# Side-chain changes in a minibinder against a ribosomal protein S18-alanine N-acetyltransferase

Target, from *Mailhella*: MEEIRPLELEDMPETAALEKRCFSSSWTVQQFVEAWRQDWFAGYGLFREGRLLGYITLCVLAGELEVLNIALSPEERGRGLSFPLMAHALRDTQEGGHRRAKGLPPEGWETAFLEVRVGNRPARALYARLGFQESGRRRHYYADGEDALIMTLDATGFRLSLAGEKKA

Starting binder: MKDVDELVEELAAFMEKRFPGAGEKVKEVFEEAVEKMKKKGFTPEEIIRAIFRGFRLMFRLLGRHGRSIESAIEILKEFFEEI

Folding the sequences together gives this model.
Amino acid sequence: MEEIRPLELEDMPETAALEKRCFSSSWTVQQFVEAWRQDWFAGYGLFREGRLLGYITLCVLAGELEVLNIALSPEERGRGLSFPLMAHALRDTQEGGHRRAKGLPPEGWETAFLEVRVGNRPARALYARLGFQESGRRRHYYADGEDALIMTLDATGFRLSLAGEKKA
Amino acid sequence: MKDVDELVEELAAFMEKRFPGAGEKVKEVFEEAVEKMKKKGFTPEEIIRAIFRGFRLMFRLLGRHGRSIESAIEILKEFFEEI
Repeated sequence: MEEIRPLELEDMPETAALEKRCFSSSWTVQQFVEAWRQDWFAGYGLFREGRLLGYITLCVLAGELEVLNIALSPEERGRGLSFPLMAHALRDTQEGGHRRAKGLPPEGWETAFLEVRVGNRPARALYARLGFQESGRRRHYYADGEDALIMTLDATGFRLSLAGEKKA
Repeated sequence: MKDVDELVEELAAFMEKRFPGAGEKVKEVFEEAVEKMKKKGFTPEEIIRAIFRGFRLMFRLLGRHGRSIESAIEILKEFFEEI
């Protein structure tokens, strides 16, 4: 059975190992630990029988959330797992769950942000399904000259998207 | 509510630990931006939000996008000029 939950300190070695498999530039275990200790950092893992299959990291402060990174193990890609992982993280951070896991007072978000390569159609489709809308563009943002699309989601739009998804 | 100066110190210190050599440069840009925004009448909350947005931008540029510190700092300066 798959489980989505906040990442904990003991998960950081496995998280770093997975990130190293997914990206050429990756955080060390110590860097994940240091981020986890920050009030504004949140991380969620997708687990199957205790094994980490994917994760999402986010920043939440001053009413704003930004997705820092989302990754699935190569073996699990293309199975629709990014949507429930990201939806869970957005919902739980809205309710202050990332702070509660650290013993902090709850604090949610009013607006979520992310950036994505304009040519990354699968990621853009995922974000649109979650209720994100295009709100800006940064020209020549990536090293190869590609533009970044800025997408935003307000708290009301997210709750409406979740209601639609749960209808079935 | 976080104090603006305290947030700048915390974010710069975190940046330095993750990307050695970046913290002081980021702090200088943040301090300059804070002063400009104060003169323009931005509230402390608006300043905190803008600084945190700049922090997130730097974090992505130095991390996943793999930019040099110098290149990322130029983009960060440009970001604050748009405000």

The site combines a hydrophobic surface (target Trp27, Trp40, Cys59 and Leu61), an acidic patch (Glu64, Glu66 and Glu115) and a loop bearing Tyr141 and Tyr142. The binder meets it mainly through helices 1 and 3. All structures and effects on binding are predictions, not measurements. Each mutant is built on and compared with the incumbent, the best design so far.

## 1. Arg18Leu

When Arg18Leu is modeled, the stability of the complex is essentially unaffected. Arginine, in helix 1, lies against target Trp27 and Gln31. Leucine loses Trp27 but keeps Gln31, adding a hydrogen bond from its backbone. The charge appears dispensable, but the change is not kept.

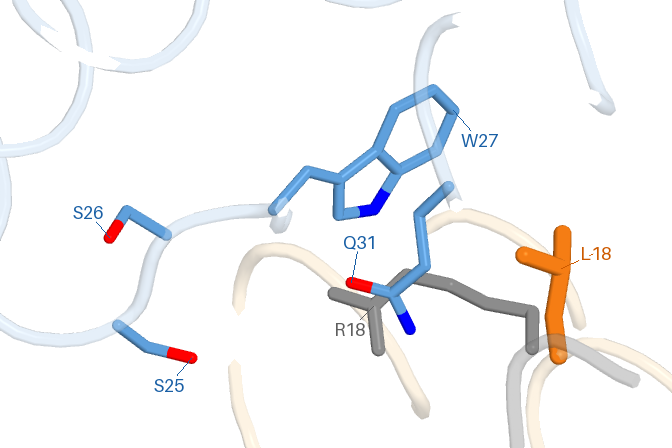
Arg18Leu near target Trp27 and Gln31, with the old side chain gray, the new one orange and target residues blue. Each close-up shows one of several predicted models, with close polar atoms joined by dashes; the text follows the consensus of the predictions, so the two can differ.

## 2. Phe52Val

Against the incumbent, Phe52Val loses on predicted affinity. The helix 3 phenylalanine packs against target Trp40, Cys59 and Leu61. Valine is probably too small to span this surface, although the mutant's pose is too uncertain to confirm that.

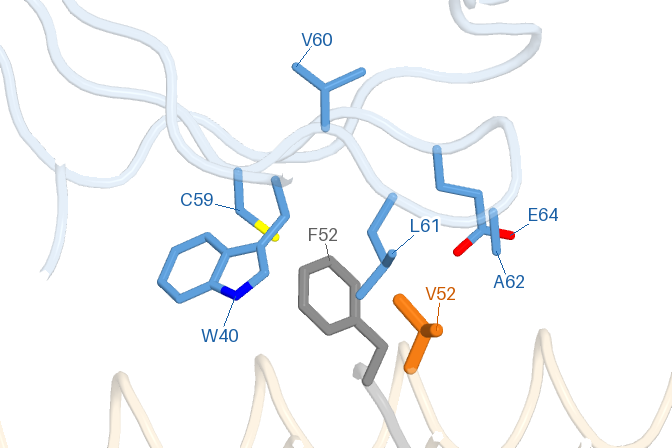
Phe52Val beside target Trp40, Cys59 and Leu61.

## 3. Arg53Lys

On this prediction, Arg53Lys would weaken binding. Arginine in helix 3 forms a salt bridge with target Glu64, which lysine only grazes. Positive charge alone seems insufficient, perhaps because the pairing needs arginine's reach and broad guanidinium group.

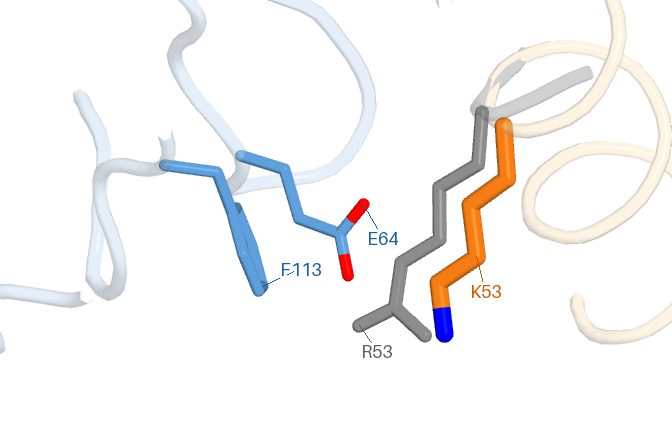
Arg53Lys with target Glu64 and Phe113.

## 4. Phe55Tyr and Gly63Pro

Modeling Phe55Tyr with Gly63Pro greatly destabilizes the complex. In the incumbent's helix 3, Phe55 rests on target Trp40 and Gly63 makes no stable contact. The mutant cannot be placed reliably. A buried hydroxyl or a proline-distorted helix could each be responsible.

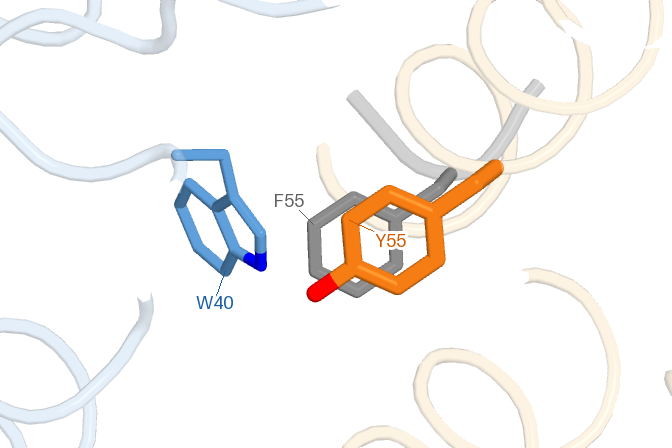
Phe55Tyr next to target Trp40.

## 5. Arg18Met

Arg18Met wins on predicted affinity and becomes the incumbent. Methionine preserves arginine's packing against target Trp27 and Gln31 and adds a hydrogen bond from its backbone to Gln31. Leucine made that bond too but lost Trp27, suggesting that a long, flexible, uncharged side chain fits best.

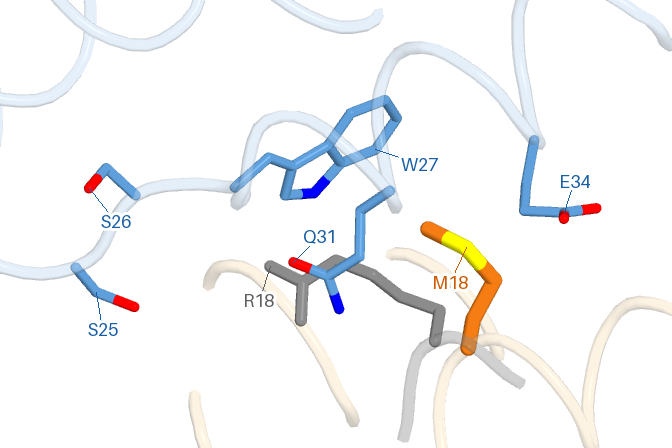
Arg18Met with target Trp27, Gln31 and Glu34.

## 6. Phe14Val

Phe14Val is expected to make binding weaker. The ring extends from helix 1 across target Glu34, Ala35, Gln38 and Trp40, whereas valine reaches only Gln38. Hydrophobicity apparently cannot substitute for size here.

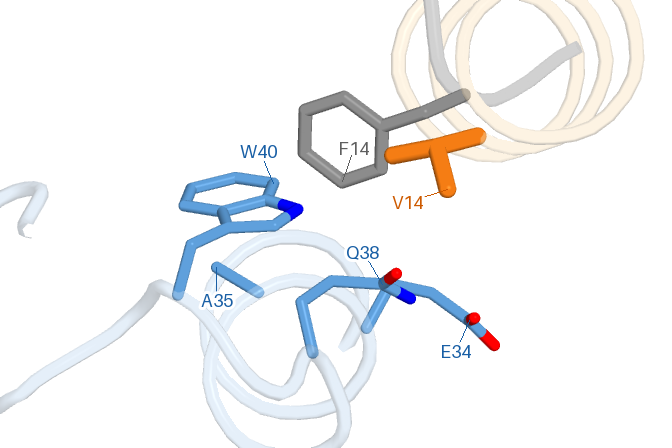
Phe14Val facing target Glu34, Ala35, Gln38 and Trp40.

## 7. Arg53Glu and Arg56Tyr

With Arg53Glu and Arg56Tyr modeled together, the complex is strongly destabilized. In helix 3, Glu53 gives up the salt bridge to target Glu64 and touches Phe113 instead. Tyr56 still packs against target Cys59 and Glu66 but lacks arginine's bridges to Glu64 and Glu66. Lost charge complementarity is the likely cause, though neither change is isolated.

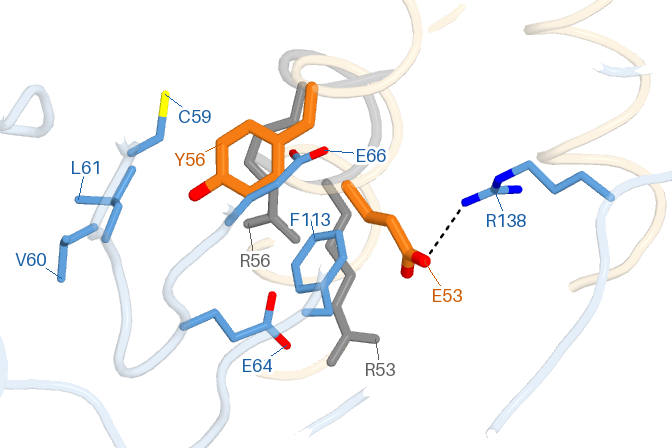
Arg53Glu and Arg56Tyr near target Cys59, Glu64, Glu66 and Phe113.

## 8. Gly63Leu

Gly63Leu ties with the incumbent on predicted affinity and is not retained. Glycine, late in helix 3, only brushes target Ser25, while leucine reaches Trp27. There seems to be room for a side chain, but this added packing brings no evident benefit.

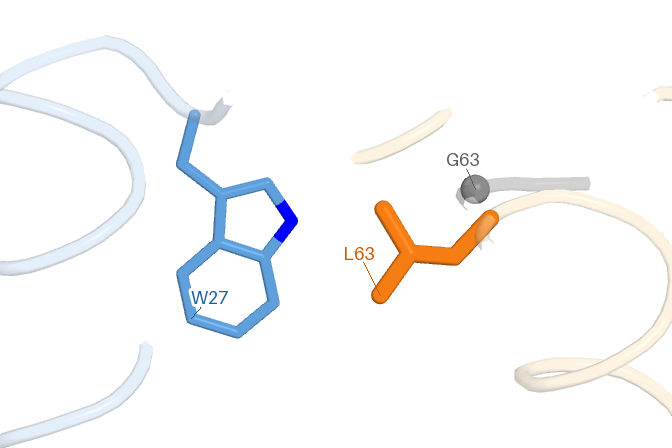
Gly63Leu beside target Trp27.

## 9. Arg56Asp

The prediction for Arg56Asp is weaker binding. Arginine's salt bridges to target Glu64 and Glu66 disappear, as does its packing against Cys59. Aspartate instead puts a negative charge near Glu66, which presumably repels it. Like the tyrosine-containing mutant, this suggests that the position needs a cation.

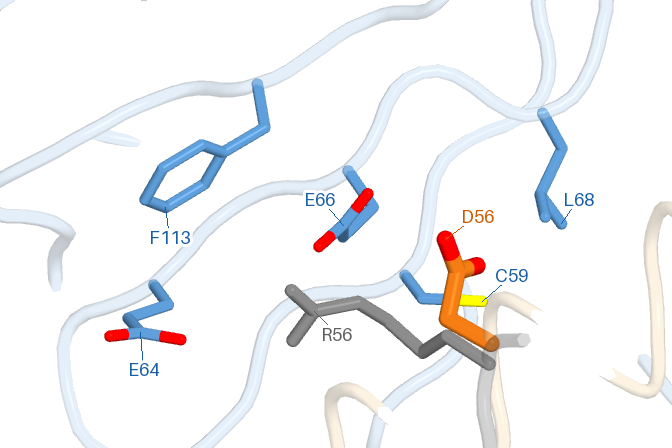
Arg56Asp with target Cys59, Glu64 and Glu66.

## 10. Arg49His and His65Gln

When Arg49His and His65Gln are modeled together, the complex is destabilized. His49, in helix 3, keeps the hydrogen bond to the backbone of target Ala62 but loses the salt bridge to Glu64. In the loop after that helix, His65 hydrogen-bonds to target Tyr141 and packs against it and Tyr142, whereas glutamine barely reaches them. Either loss could account for the result.

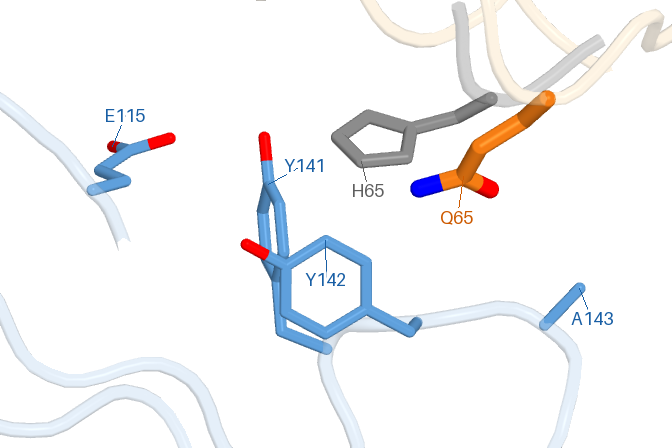
His65Gln near target Tyr141, Tyr142 and Ala143.

## 11. Lys2Arg and Gly63Ser

Against the incumbent, Lys2Arg with Gly63Ser wins on predicted affinity, and both changes are carried forward. Near the binder's N-terminus, arginine forms a salt bridge with target Asp39, where lysine had no consistent partner. Ser63 hydrogen-bonds to target Trp27 and, through its backbone, to Ser25, which glycine only skimmed. These polar contacts plausibly help, but the credit cannot be assigned to either change.

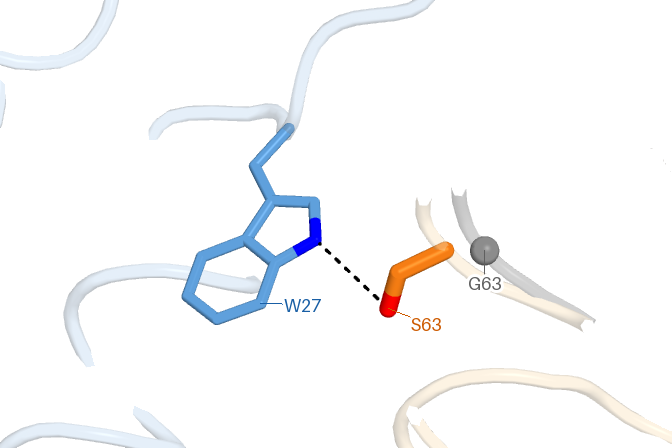
Gly63Ser beside target Trp27.

## 12. Met18Tyr

On this prediction, Met18Tyr would make binding much weaker. Tyrosine still touches target Trp27 and Gln31 and hydrogen-bonds to the Gln31 backbone, but loses methionine's contact with Glu34. Binder Phe14 also loses Glu34, and binder Phe59 loses target Leu68. The rigid ring may disturb the surrounding fit in a way the slimmer side chains do not.

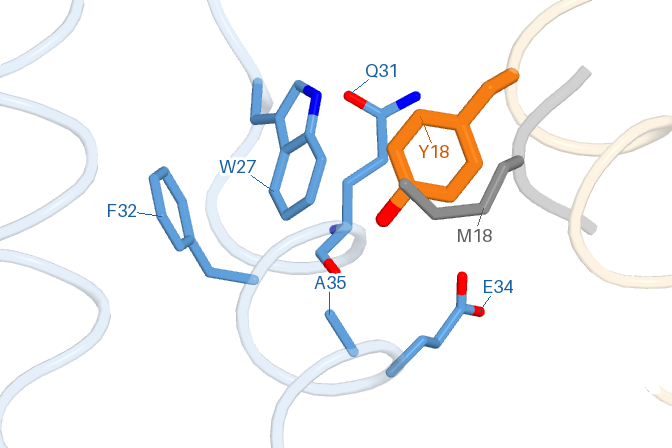
Met18Tyr with target Trp27, Gln31 and Glu34.

## 13. Phe14Asn

Phe14Asn greatly destabilizes the modeled complex. Asparagine hydrogen-bonds to target Gln38 but abandons Glu34, Ala35 and Trp40. Binder Arg2, Leu7 and Leu11 also lose their target contacts. Together with the valine mutant, this suggests that the large ring anchors helix 1.

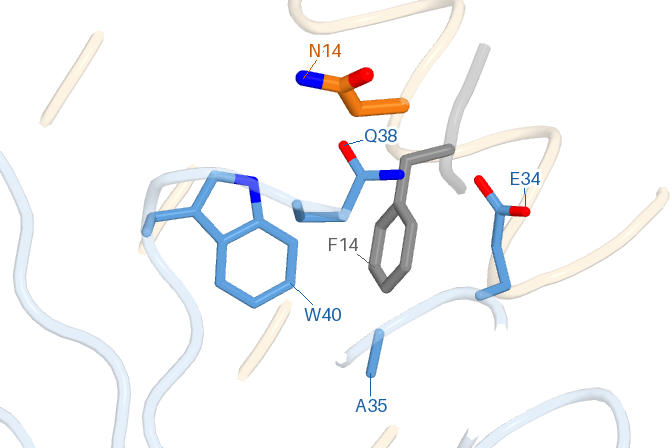
Phe14Asn facing target Glu34, Ala35, Gln38 and Trp40.

## 14. Phe59Leu

Phe59Leu beats the incumbent on predicted affinity and replaces it. Both side chains pack from helix 3 against target Trp27 and Leu68, so their own contacts do not explain the gain. The smaller leucine may let the binder settle closer, as binder Arg56 gains contact with target Cys59 and binder Arg2 with target Leu61.

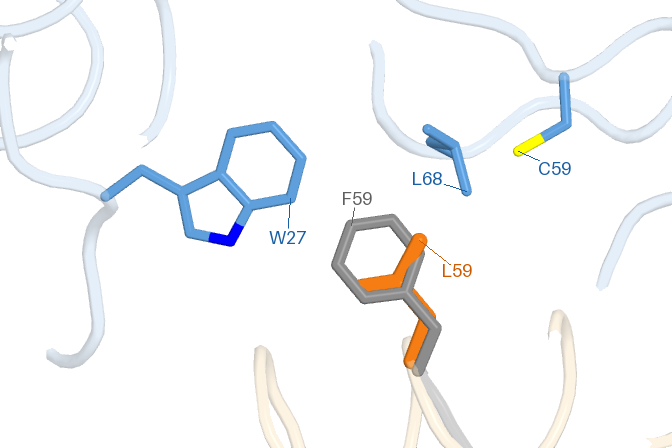
Phe59Leu with target Trp27, Cys59 and Leu68.

## 15. Lys17Arg

Lys17Arg is expected to make no real difference to binding and is not kept. Both residues pack against target Glu34 from helix 1 and form a salt bridge with it. Unlike binder position 53, this one seems to accept either cation.

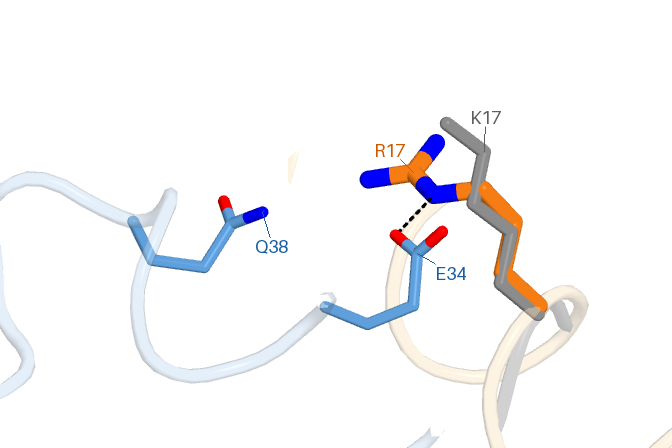
Lys17Arg near target Glu34 and Gln38.

## 16. Phe30Leu

When Phe30Leu is modeled, the complex is about as stable as before, and the incumbent stands. Neither side chain makes a persistent target contact from helix 2, which probably explains the tolerance.

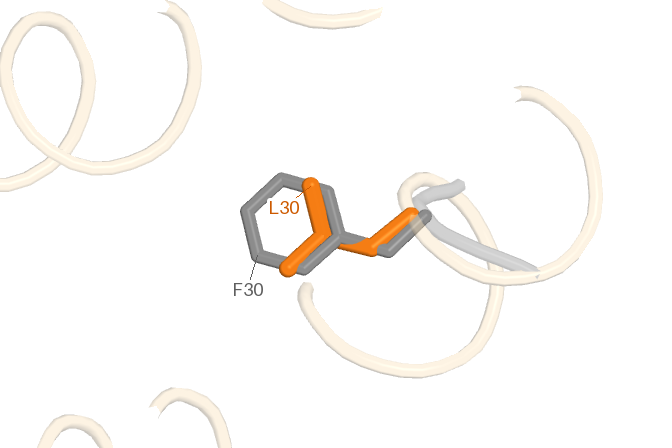
Phe30Leu, with no target residue close enough to be drawn.

## The best design and what the target wants

The best design carries Lys2Arg, Arg18Met, Phe59Leu and Gly63Ser. It is predicted to bind far better than the starting binder, with a confidently modeled interface.

Final binder: MRDVDELVEELAAFMEKMFPGAGEKVKEVFEEAVEKMKKKGFTPEEIIRAIFRGFRLMLRLLSRHGRSIESAIEILKEFFEEI

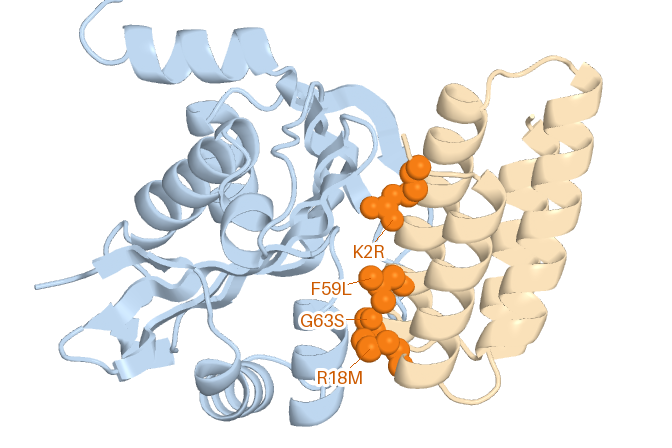
The final complex, with the target pale blue, the binder pale orange and side chains that differ from the start as orange spheres.

On the hydrophobic surface, the predictions favor large rings at binder positions 14 and 52, both against target Trp40, and disfavor smaller replacements. Binder Phe55 shares that surface, although it was never changed alone. Around target Trp27, they favor more modest nonpolar side chains: methionine at binder position 18, where tyrosine is especially costly, and leucine at 59.

At the acidic patch, they favor arginine at binder positions 53 and 56, facing target Glu64 and Glu66. Binder Arg60, which was not varied, pairs with target Glu66 and Glu115. Lysine at 53 and aspartate at 56 are best avoided, whereas either lysine or arginine at 17 suits target Glu34.

Support for the edges comes from paired changes and is less certain. It favors keeping binder Arg49 by target Ala62 and binder His65 against target Tyr141 and Tyr142, with a hydrogen-bonding serine at 63 and no proline there. Binder Arg2 accompanies a predicted gain, but its role is unsettled: in the final model it lies against target Leu61, near the like-charged Arg99, and no longer bridges to Asp39.